# A nanobody against a heavy-metal-associated domain

An exposed strand rich in glutamate poses a double problem: a partner must satisfy its backbone hydrogen bonds while accommodating charges that are already comfortable in water. The target here, a heavy-metal-associated domain-containing protein from Alkalihalobacillus, presents such a strand beside the aromatic F48 and a helix bearing R38 and L42.

Target sequence: MGILIERMCGVEERCEMVEETTIAIKGMTSYQCHSTIRSALLDLAGVFAVEIYLDEEKGVITYDENKVSINELTSLIQRKGYDVE

Starting nanobody: QVQLVESGGGLVQAGGSLRLSCAASGRTGSAAHAGWFRQAPGKEREFVAVVNFRFGTTDYAHSVKGRFTISRDNAKNTVYLQMNSLKPEDTAVYYCAVFESSYEGGRLIYWGQGTQVTVSS

Co-folded model of the target and the binder:
Amino acid sequence: MGILIERMCGVEERCEMVEETTIAIKGMTSYQCHSTIRSALLDLAGVFAVEIYLDEEKGVITYDENKVSINELTSLIQRKGYDVE
Amino acid sequence: QVQLVESGGGLVQAGGSLRLSCAASGRTGSAAHAGWFRQAPGKEREFVAVVNFRFGTTDYAHSVKGRFTISRDNAKNTVYLQMNSLKPEDTAVYYCAVFESSYEGGRLIYWGQGTQVTVSS
Repeated sequence: MGILIERMCGVEERCEMVEETTIAIKGMTSYQCHSTIRSALLDLAGVFAVEIYLDEEKGVITYDENKVSINELTSLIQRKGYDVE
Repeated sequence: QVQLVESGGGLVQAGGSLRLSCAASGRTGSAAHAGWFRQAPGKEREFVAVVNFRFGTTDYAHSVKGRFTISRDNAKNTVYLQMNSLKPEDTAVYYCAVFESSYEGGRLIYWGQGTQVTVSS
């Protein structure tokens, strides 16, 4: 009787809940750093959205935890030359 | 509570152009982003393009940068994908997605049914 997932996402509504994580990223000094990090992350399978906040030194990443891990996200950022805290 | 309908797909020769549309209906006022994803046979769904509603910023997969442009018409609750210089490797089912604002560390994504794009060589 109580199928909560079907109540949130009706039969004709195609929807899903996905994970979101906030990662502190140090060393971002320009919008080009911003674009480089976003593009690299968005090329990973399982990453749906990336929002980079230069003034707050953080990135907010929406992703499928079954396809990509936080360790993979942070490793990629570090390989691009930025510190992750 | 949000329904998405894609249109504009079809068969096109390499080098050609198509414009996809994604019309949203229902409670769309809480949407934070909209984007396009695609899935070729035997492959995982992959990111194509996104537009952030708050900041107006856009992002693209590396493979489509310079060829595809995402845009939004707020008055029509419609998001577009202009696809130029199409290549056979762009052949896929294209899905529109709408992202709600964050909720307790998660995010609700609504998906459309998909529209087929086939690029012949």

The complexes are computer models, and every binding outcome is predicted from them rather than measured. Numbering is sequential along each chain, and every swap is in the nanobody.

Initially, the nanobody's CDR3 backbone pairs with target E16, V18 and E20. Its F37, F99, I109 and W111 surround target F48, while its CDR2 reaches the helix.

## Variant 1: D59E and G106D

Swapping D59E and G106D is predicted to diminish binding. D59 in CDR2 forms a salt bridge with target R38, and G106 in CDR3 skims target M17, V18 and E20. The variant cannot be placed reliably, but a longer acid might misalign the bridge, and a new one might repel the strand.

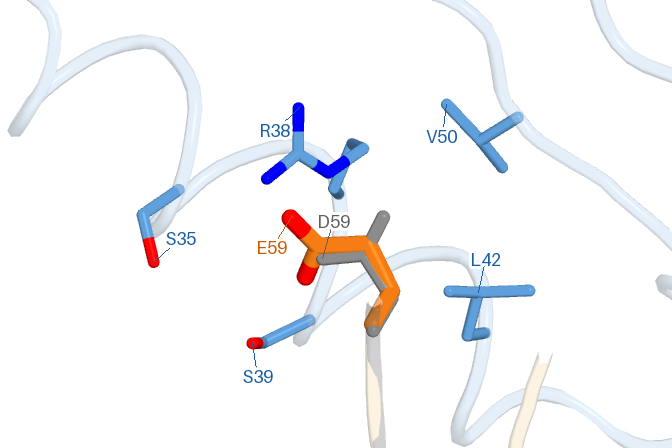
D59E laid onto the earlier pose near target R38 and L42, with the old side chain gray, the new one orange and target residues blue. Throughout, dashed lines are the polar contacts of just the one model drawn; the text goes by what most predictions agree on, which may be fewer bonds.

## Variant 2: N52K

N52K, in CDR2, is predicted to boost binding. Asparagine only grazes target E51, whereas lysine donates a hydrogen bond to the backbone of target V50. Greater reach and a positive charge beside an acid plausibly explain the gain. This becomes the running best.

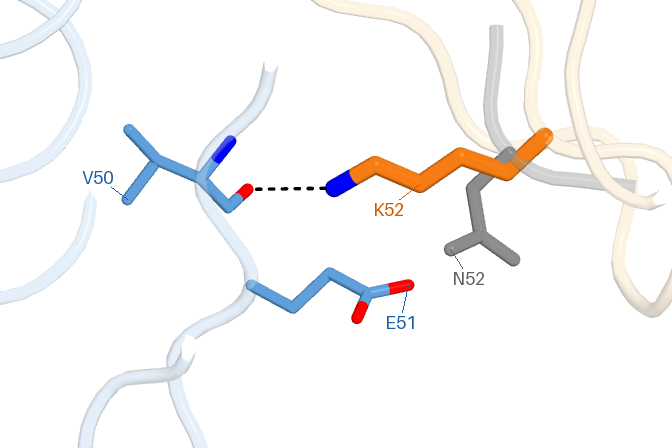
N52K beside target V50 and E51.

## Variant 3: G105I and R107K

Predicted binding diminishes sharply with G105I and R107K. These CDR3 positions pair with the backbone of target E20 and V18 respectively, and R107 also forms a salt bridge with E20. The new pose is uncertain; branched isoleucine may disturb the pairing, or lysine may replace arginine poorly.

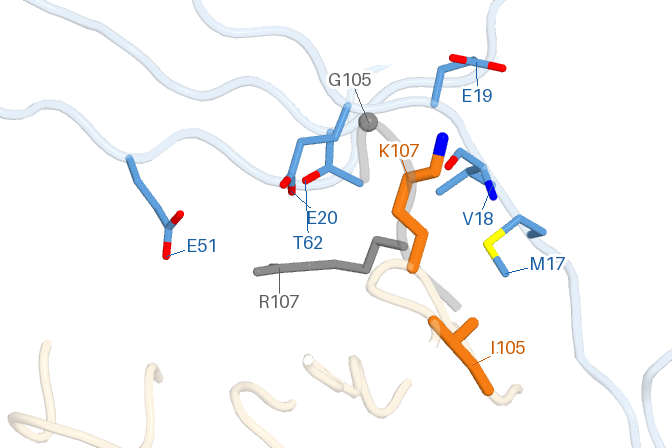
R107K and G105I laid onto the earlier pose along target V18, E19 and E20.

## Variant 4: G106K and I109A

Together, G106K and I109A are predicted to boost binding greatly. Where glycine offered almost nothing, K106 lies against target M17 and forms a salt bridge with E19. A109, also in CDR3, keeps the backbone bond to target E16 and the contact with V18, but gives up F48. Added charge and reduced crowding could both contribute. Both swaps enter the running best.

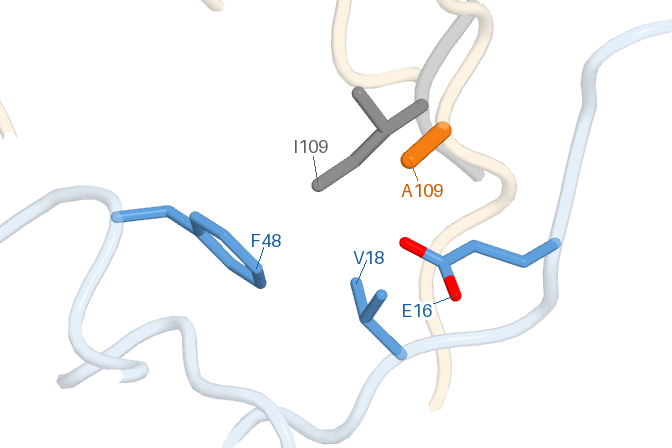
I109A among target E16, V18 and F48.

## Variant 5: K52M and D59I

A steep drop in predicted binding follows K52M and D59I. M52 touches target E51 but loses the hydrogen bond to V50. I59 still rests against target R38 and L42, without the salt bridge. Nonpolar contact seems a poor exchange for these polar links.

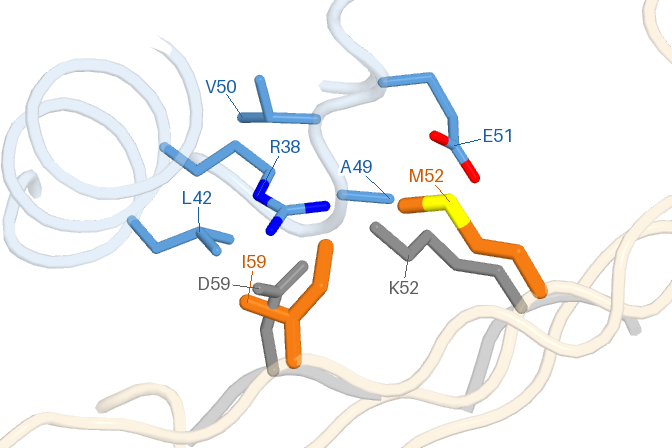
D59I and K52M near target R38, L42, V50 and E51.

## Variant 6: D59P and S102L

D59P with S102L is predicted to diminish binding markedly. Proline touches target R38 but loses both the salt bridge and L42. In CDR3, leucine trades serine's hydrogen bond to target E20 for contact with M8 and M17. Even a new bridge from nanobody K52 to target E51 apparently cannot compensate.

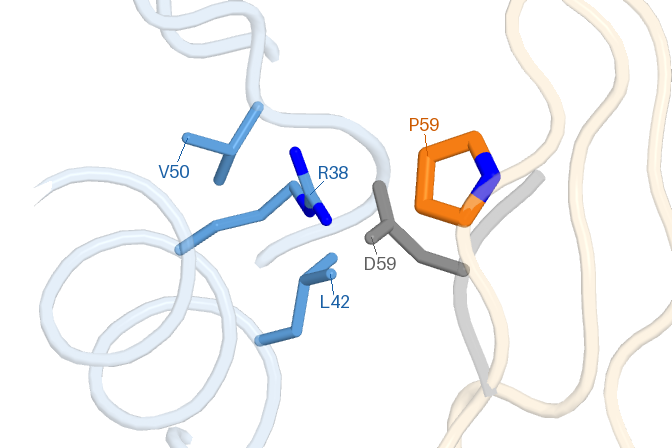
D59P near target R38, L42 and V50.

## Variant 7: D59M and R107K

Combining D59M and R107K greatly diminishes predicted binding, and no dependable pose emerges. Methionine cannot supply the charge that pairs with target R38. Lysine stays positive but may be unable to reproduce arginine's links to target E20, E51 and T62.

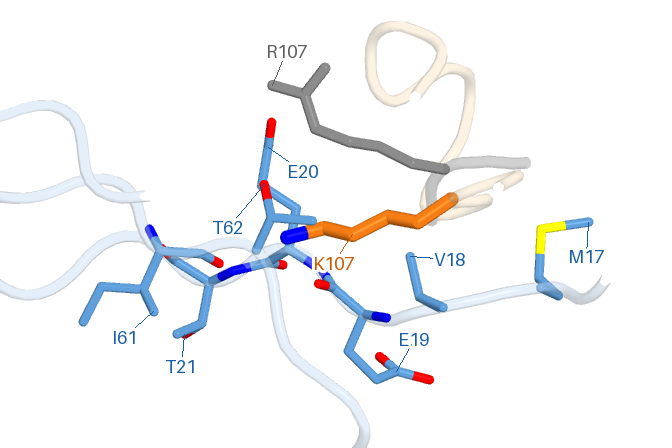
R107K laid onto the earlier pose near target V18, E20 and T62.

## Variant 8: S102L and K106R

The pair S102L and K106R is predicted to diminish binding. R106 keeps the contact with target M17 and bridges to both E19 and E65. L102 again exchanges the hydrogen bond to target E20 for methionine contacts, and nanobody R107 loses its packing against target T62. An extra salt bridge does not guarantee a net gain.

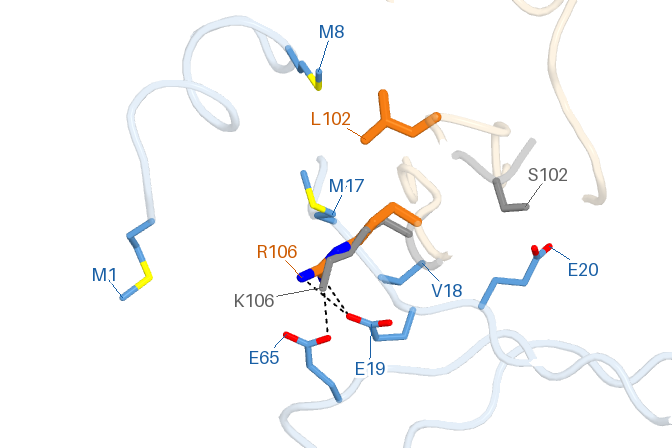
K106R and S102L near target M8, M17, E19, E20 and E65.

## Variant 9: F99V and G105R

Predicted binding gets a boost from F99V and G105R, both in CDR3. The smaller V99 still touches target F48, which nanobody H33 now reaches too. R105 preserves the backbone bond to target E20 and adds a salt bridge with E19. That bridge is a plausible benefit, though neither swap is tested alone. Nanobody S102 loses its hydrogen bond to E20, suggesting that bond is dispensable. Both swaps join the running best.

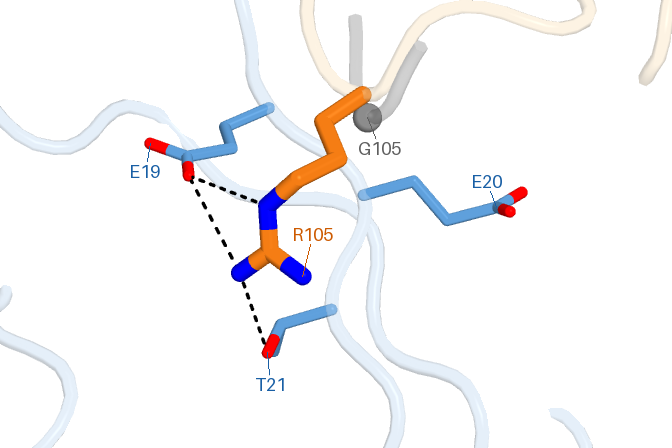
G105R beside target E19, E20 and T21.

## Variant 10: K52V and K106W

With K52V and K106W, predicted binding diminishes severely. In the running best, K52 bonds to target V50 and E51, while K106 touches target M17 and now pairs with E65. The variant's placement is unresolved, but neither new side chain can form a salt bridge.

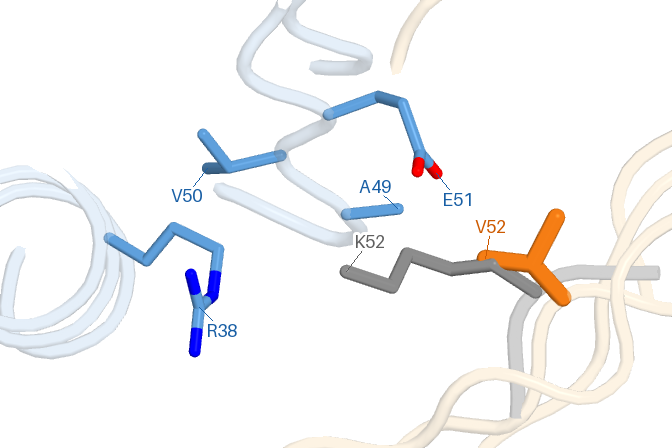
K52V laid onto the earlier pose near target A49, V50 and E51.

## Variant 11: R107V and L108I

R107V and L108I are predicted to diminish binding. V107 retains the backbone bond and contact with target V18 but loses the salt bridge to E20. Next along CDR3, I108 keeps target M17 and exchanges R7 for C15, while nanobody Y110 loses its hydrogen bond to R7. Backbone pairing alone seems not to make up for these losses.

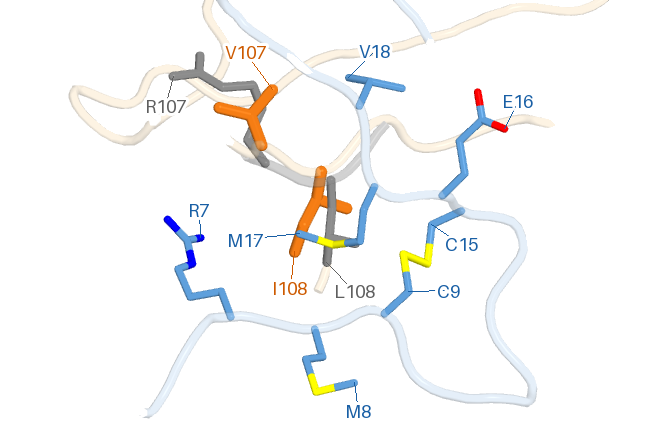
L108I and R107V near target R7, C15, M17 and V18.

## Variant 12: F55L and E104S

The swaps F55L and E104S are predicted to diminish binding substantially. In CDR2, leucine loses phenylalanine's contact with target Y53, and neighboring R54 loses its hydrogen bond to that residue. Position 104 in CDR3 has no lasting target contact either way, although nanobody E100 and L108 both let go of target R7. The lost aromatic contact may contribute.

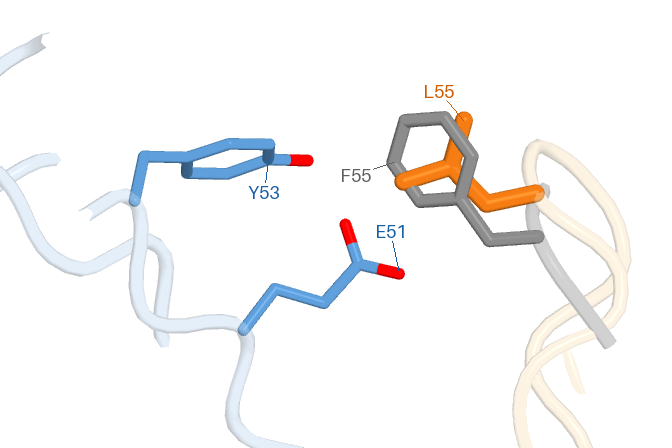
F55L near target E51 and Y53.

## Variant 13: F55Y

F55Y leaves predicted binding essentially unchanged. Tyrosine keeps an aromatic ring but only brushes target Y53, and its hydroxyl finds no partner. Close contact with Y53 therefore seems inessential. The running best keeps F55.

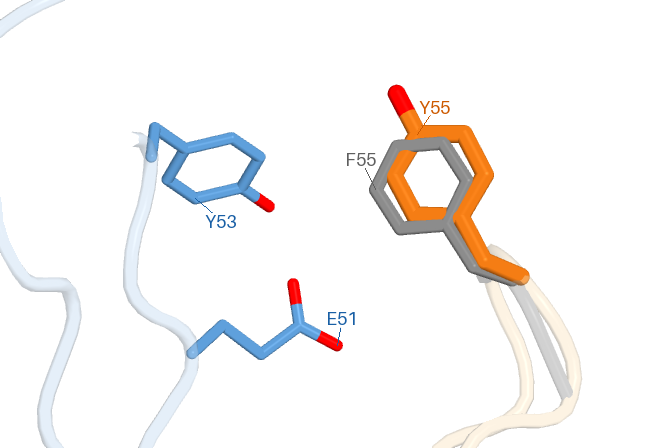
F55Y near target E51 and Y53.

## Variant 14: D59N and R107K

Predicted binding diminishes with D59N and R107K. N59 stays against target R38 and L42 but cannot form the salt bridge. K107 keeps the bridge to target E20 and the backbone bond to V18, while losing side-chain contact with V18. Nanobody H33 and R54 also lose hydrogen bonds, so the cost may be spread out.

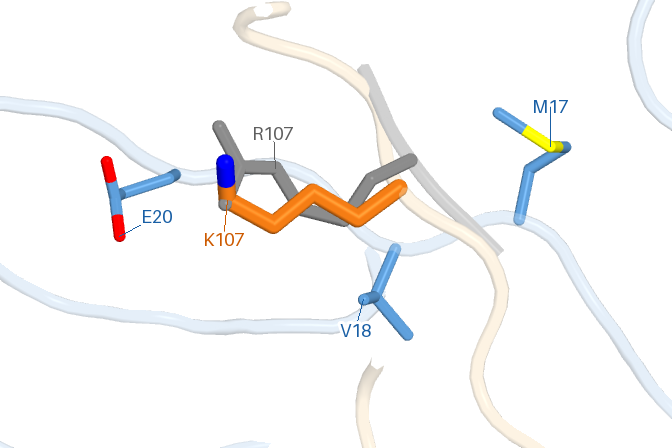
R107K beside target M17, V18 and E20.

## Variant 15: F55R and Y110D

Introducing F55R and Y110D is predicted to diminish binding sharply, leaving the pose in doubt. The swaps remove the ring beside target Y53 and a CDR3 tyrosine that hydrogen-bonds to target R7 and covers C15. Aspartate may be too short for that role, and it brings negative charge near an acidic stretch.

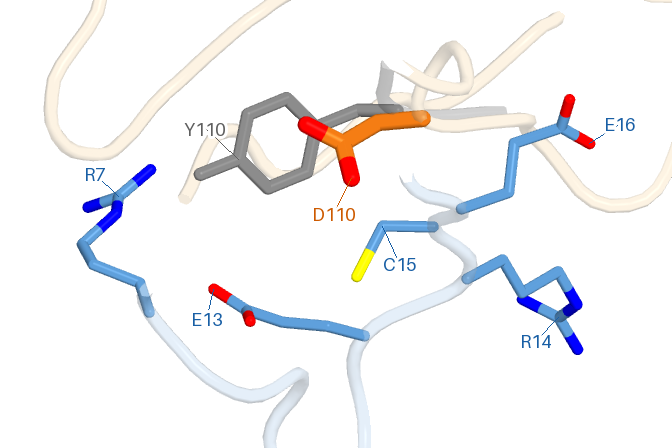
Y110D laid onto the earlier pose near target R7, C15 and E16.

## Variant 16: L108V and Y110L

L108V plus Y110L brings a large fall in predicted binding. The original residues together cover target R7, C15 and M17. No reliable pose shows what replaces those contacts, but both side chains shrink, and leucine lacks tyrosine's hydrogen-bonding hydroxyl.

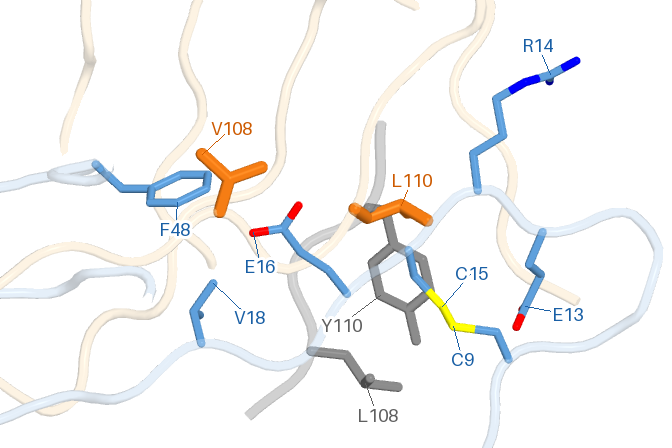
L108V and Y110L laid onto the earlier pose near target C9, C15 and E16.

## Variant 17: T57K and Y110D

T57K alongside Y110D is predicted to diminish binding greatly. T57 in CDR2 scarcely meets target E51, and the model is too uncertain to show whether lysine reaches it. Losing Y110's contacts with target R7 and C15 is the likelier cause, since every variant replacing it fares poorly, though always with a second swap.

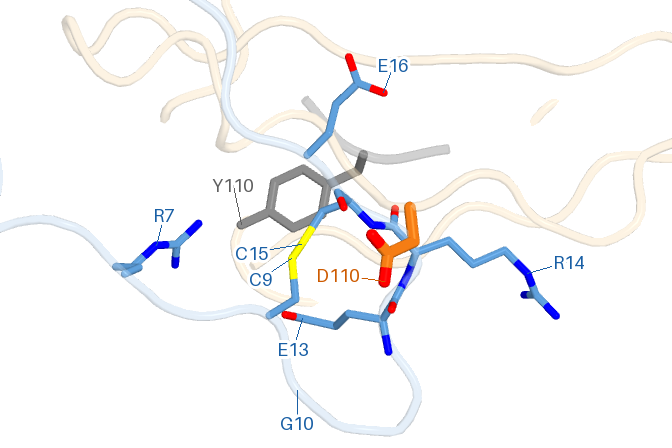
Y110D laid onto the earlier pose near target R7, E13 and C15.

## Variant 18: E104S and L108R

Predicted binding holds about level with E104S and L108R. Position 104 still makes no persistent contact. R108 keeps target R7 and M17 and extends to M8, C9 and C15, while nanobody K106 slips off M17. The wider contact brings no net gain, so neither swap is kept. This tolerance of E104S also points toward F55L in variant 12.

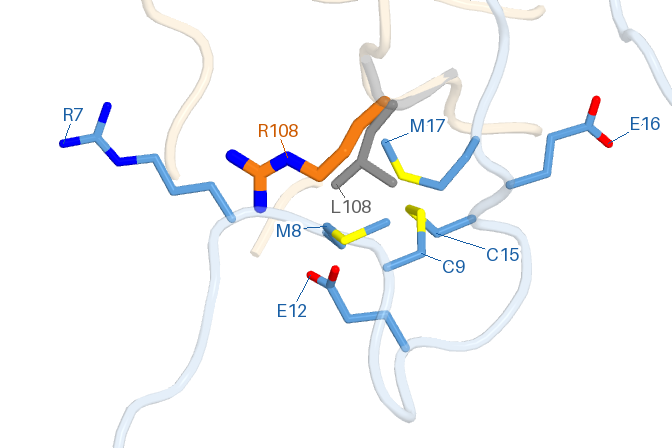
L108R among target R7, M8, C9, C15 and M17.

## Variant 19: R107N

On its own, R107N is predicted to diminish binding. Asparagine preserves the backbone bond to target V18 but loses the packing against V18 and E20 and the salt bridge with E20. Nanobody R105 also loses its bridge to target E19. Arginine's reach and charge appear to support this whole segment.

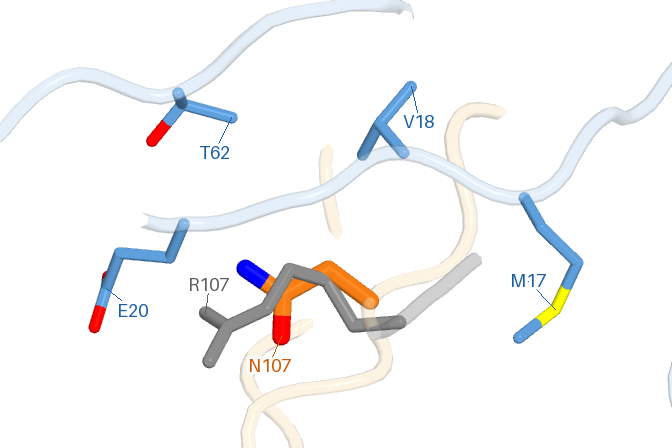
R107N near target V18, E20 and T62.

## What this target wants from a binder

The overall best is variant 9, which carries N52K, F99V, G105R, G106K and I109A. Its modeled interface is confident, and it is predicted to bind far better than the starting nanobody.

Final nanobody: QVQLVESGGGLVQAGGSLRLSCAASGRTGSAAHAGWFRQAPGKEREFVAVVKFRFGTTDYAHSVKGRFTISRDNAKNTVYLQMNSLKPEDTAVYYCAVVESSYERKRLAYWGQGTQVTVSS

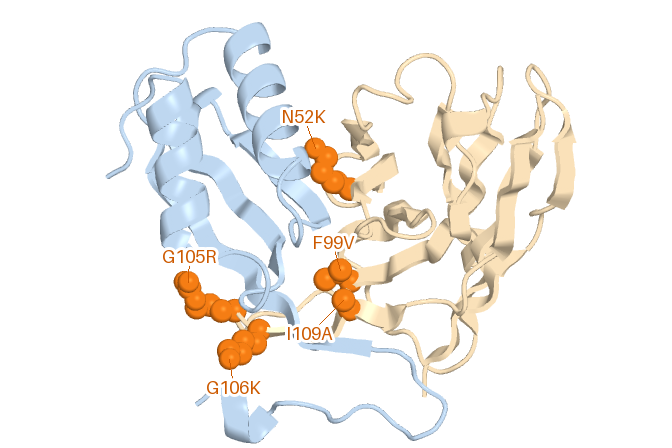
The final complex, with the target pale blue, the nanobody pale orange and side chains that differ from the start as orange spheres.

The predictions favor a CDR3 that pairs with the target's backbone at R14, E16, V18 and E20 while offering long, positive side chains. Nanobody R105, K106 and R107 meet target E19, E65 and E20 respectively. Charge alone may not suffice, since no variant with lysine at 107 matches the running best.

Around target F48, the models favor nonpolar contact, with the small V99 and A109 sitting alongside the nanobody's F37 and W111. Near target R7, C15 and M17, they favor tyrosine at 110 and leucine at 108, where arginine also appears tolerated.

In CDR2, the preferred residues are lysine at 52 for target V50 and E51, an aromatic ring at 55 near Y53, and aspartate at 59 for R38. Only the preference for lysine at 52 rests on an isolated gain.

Although most of the evidence comes from paired swaps, the predictions argue against adding acid beside the glutamate-rich strand, trading salt bridges for nonpolar contact, and replacing D59, R107 or Y110.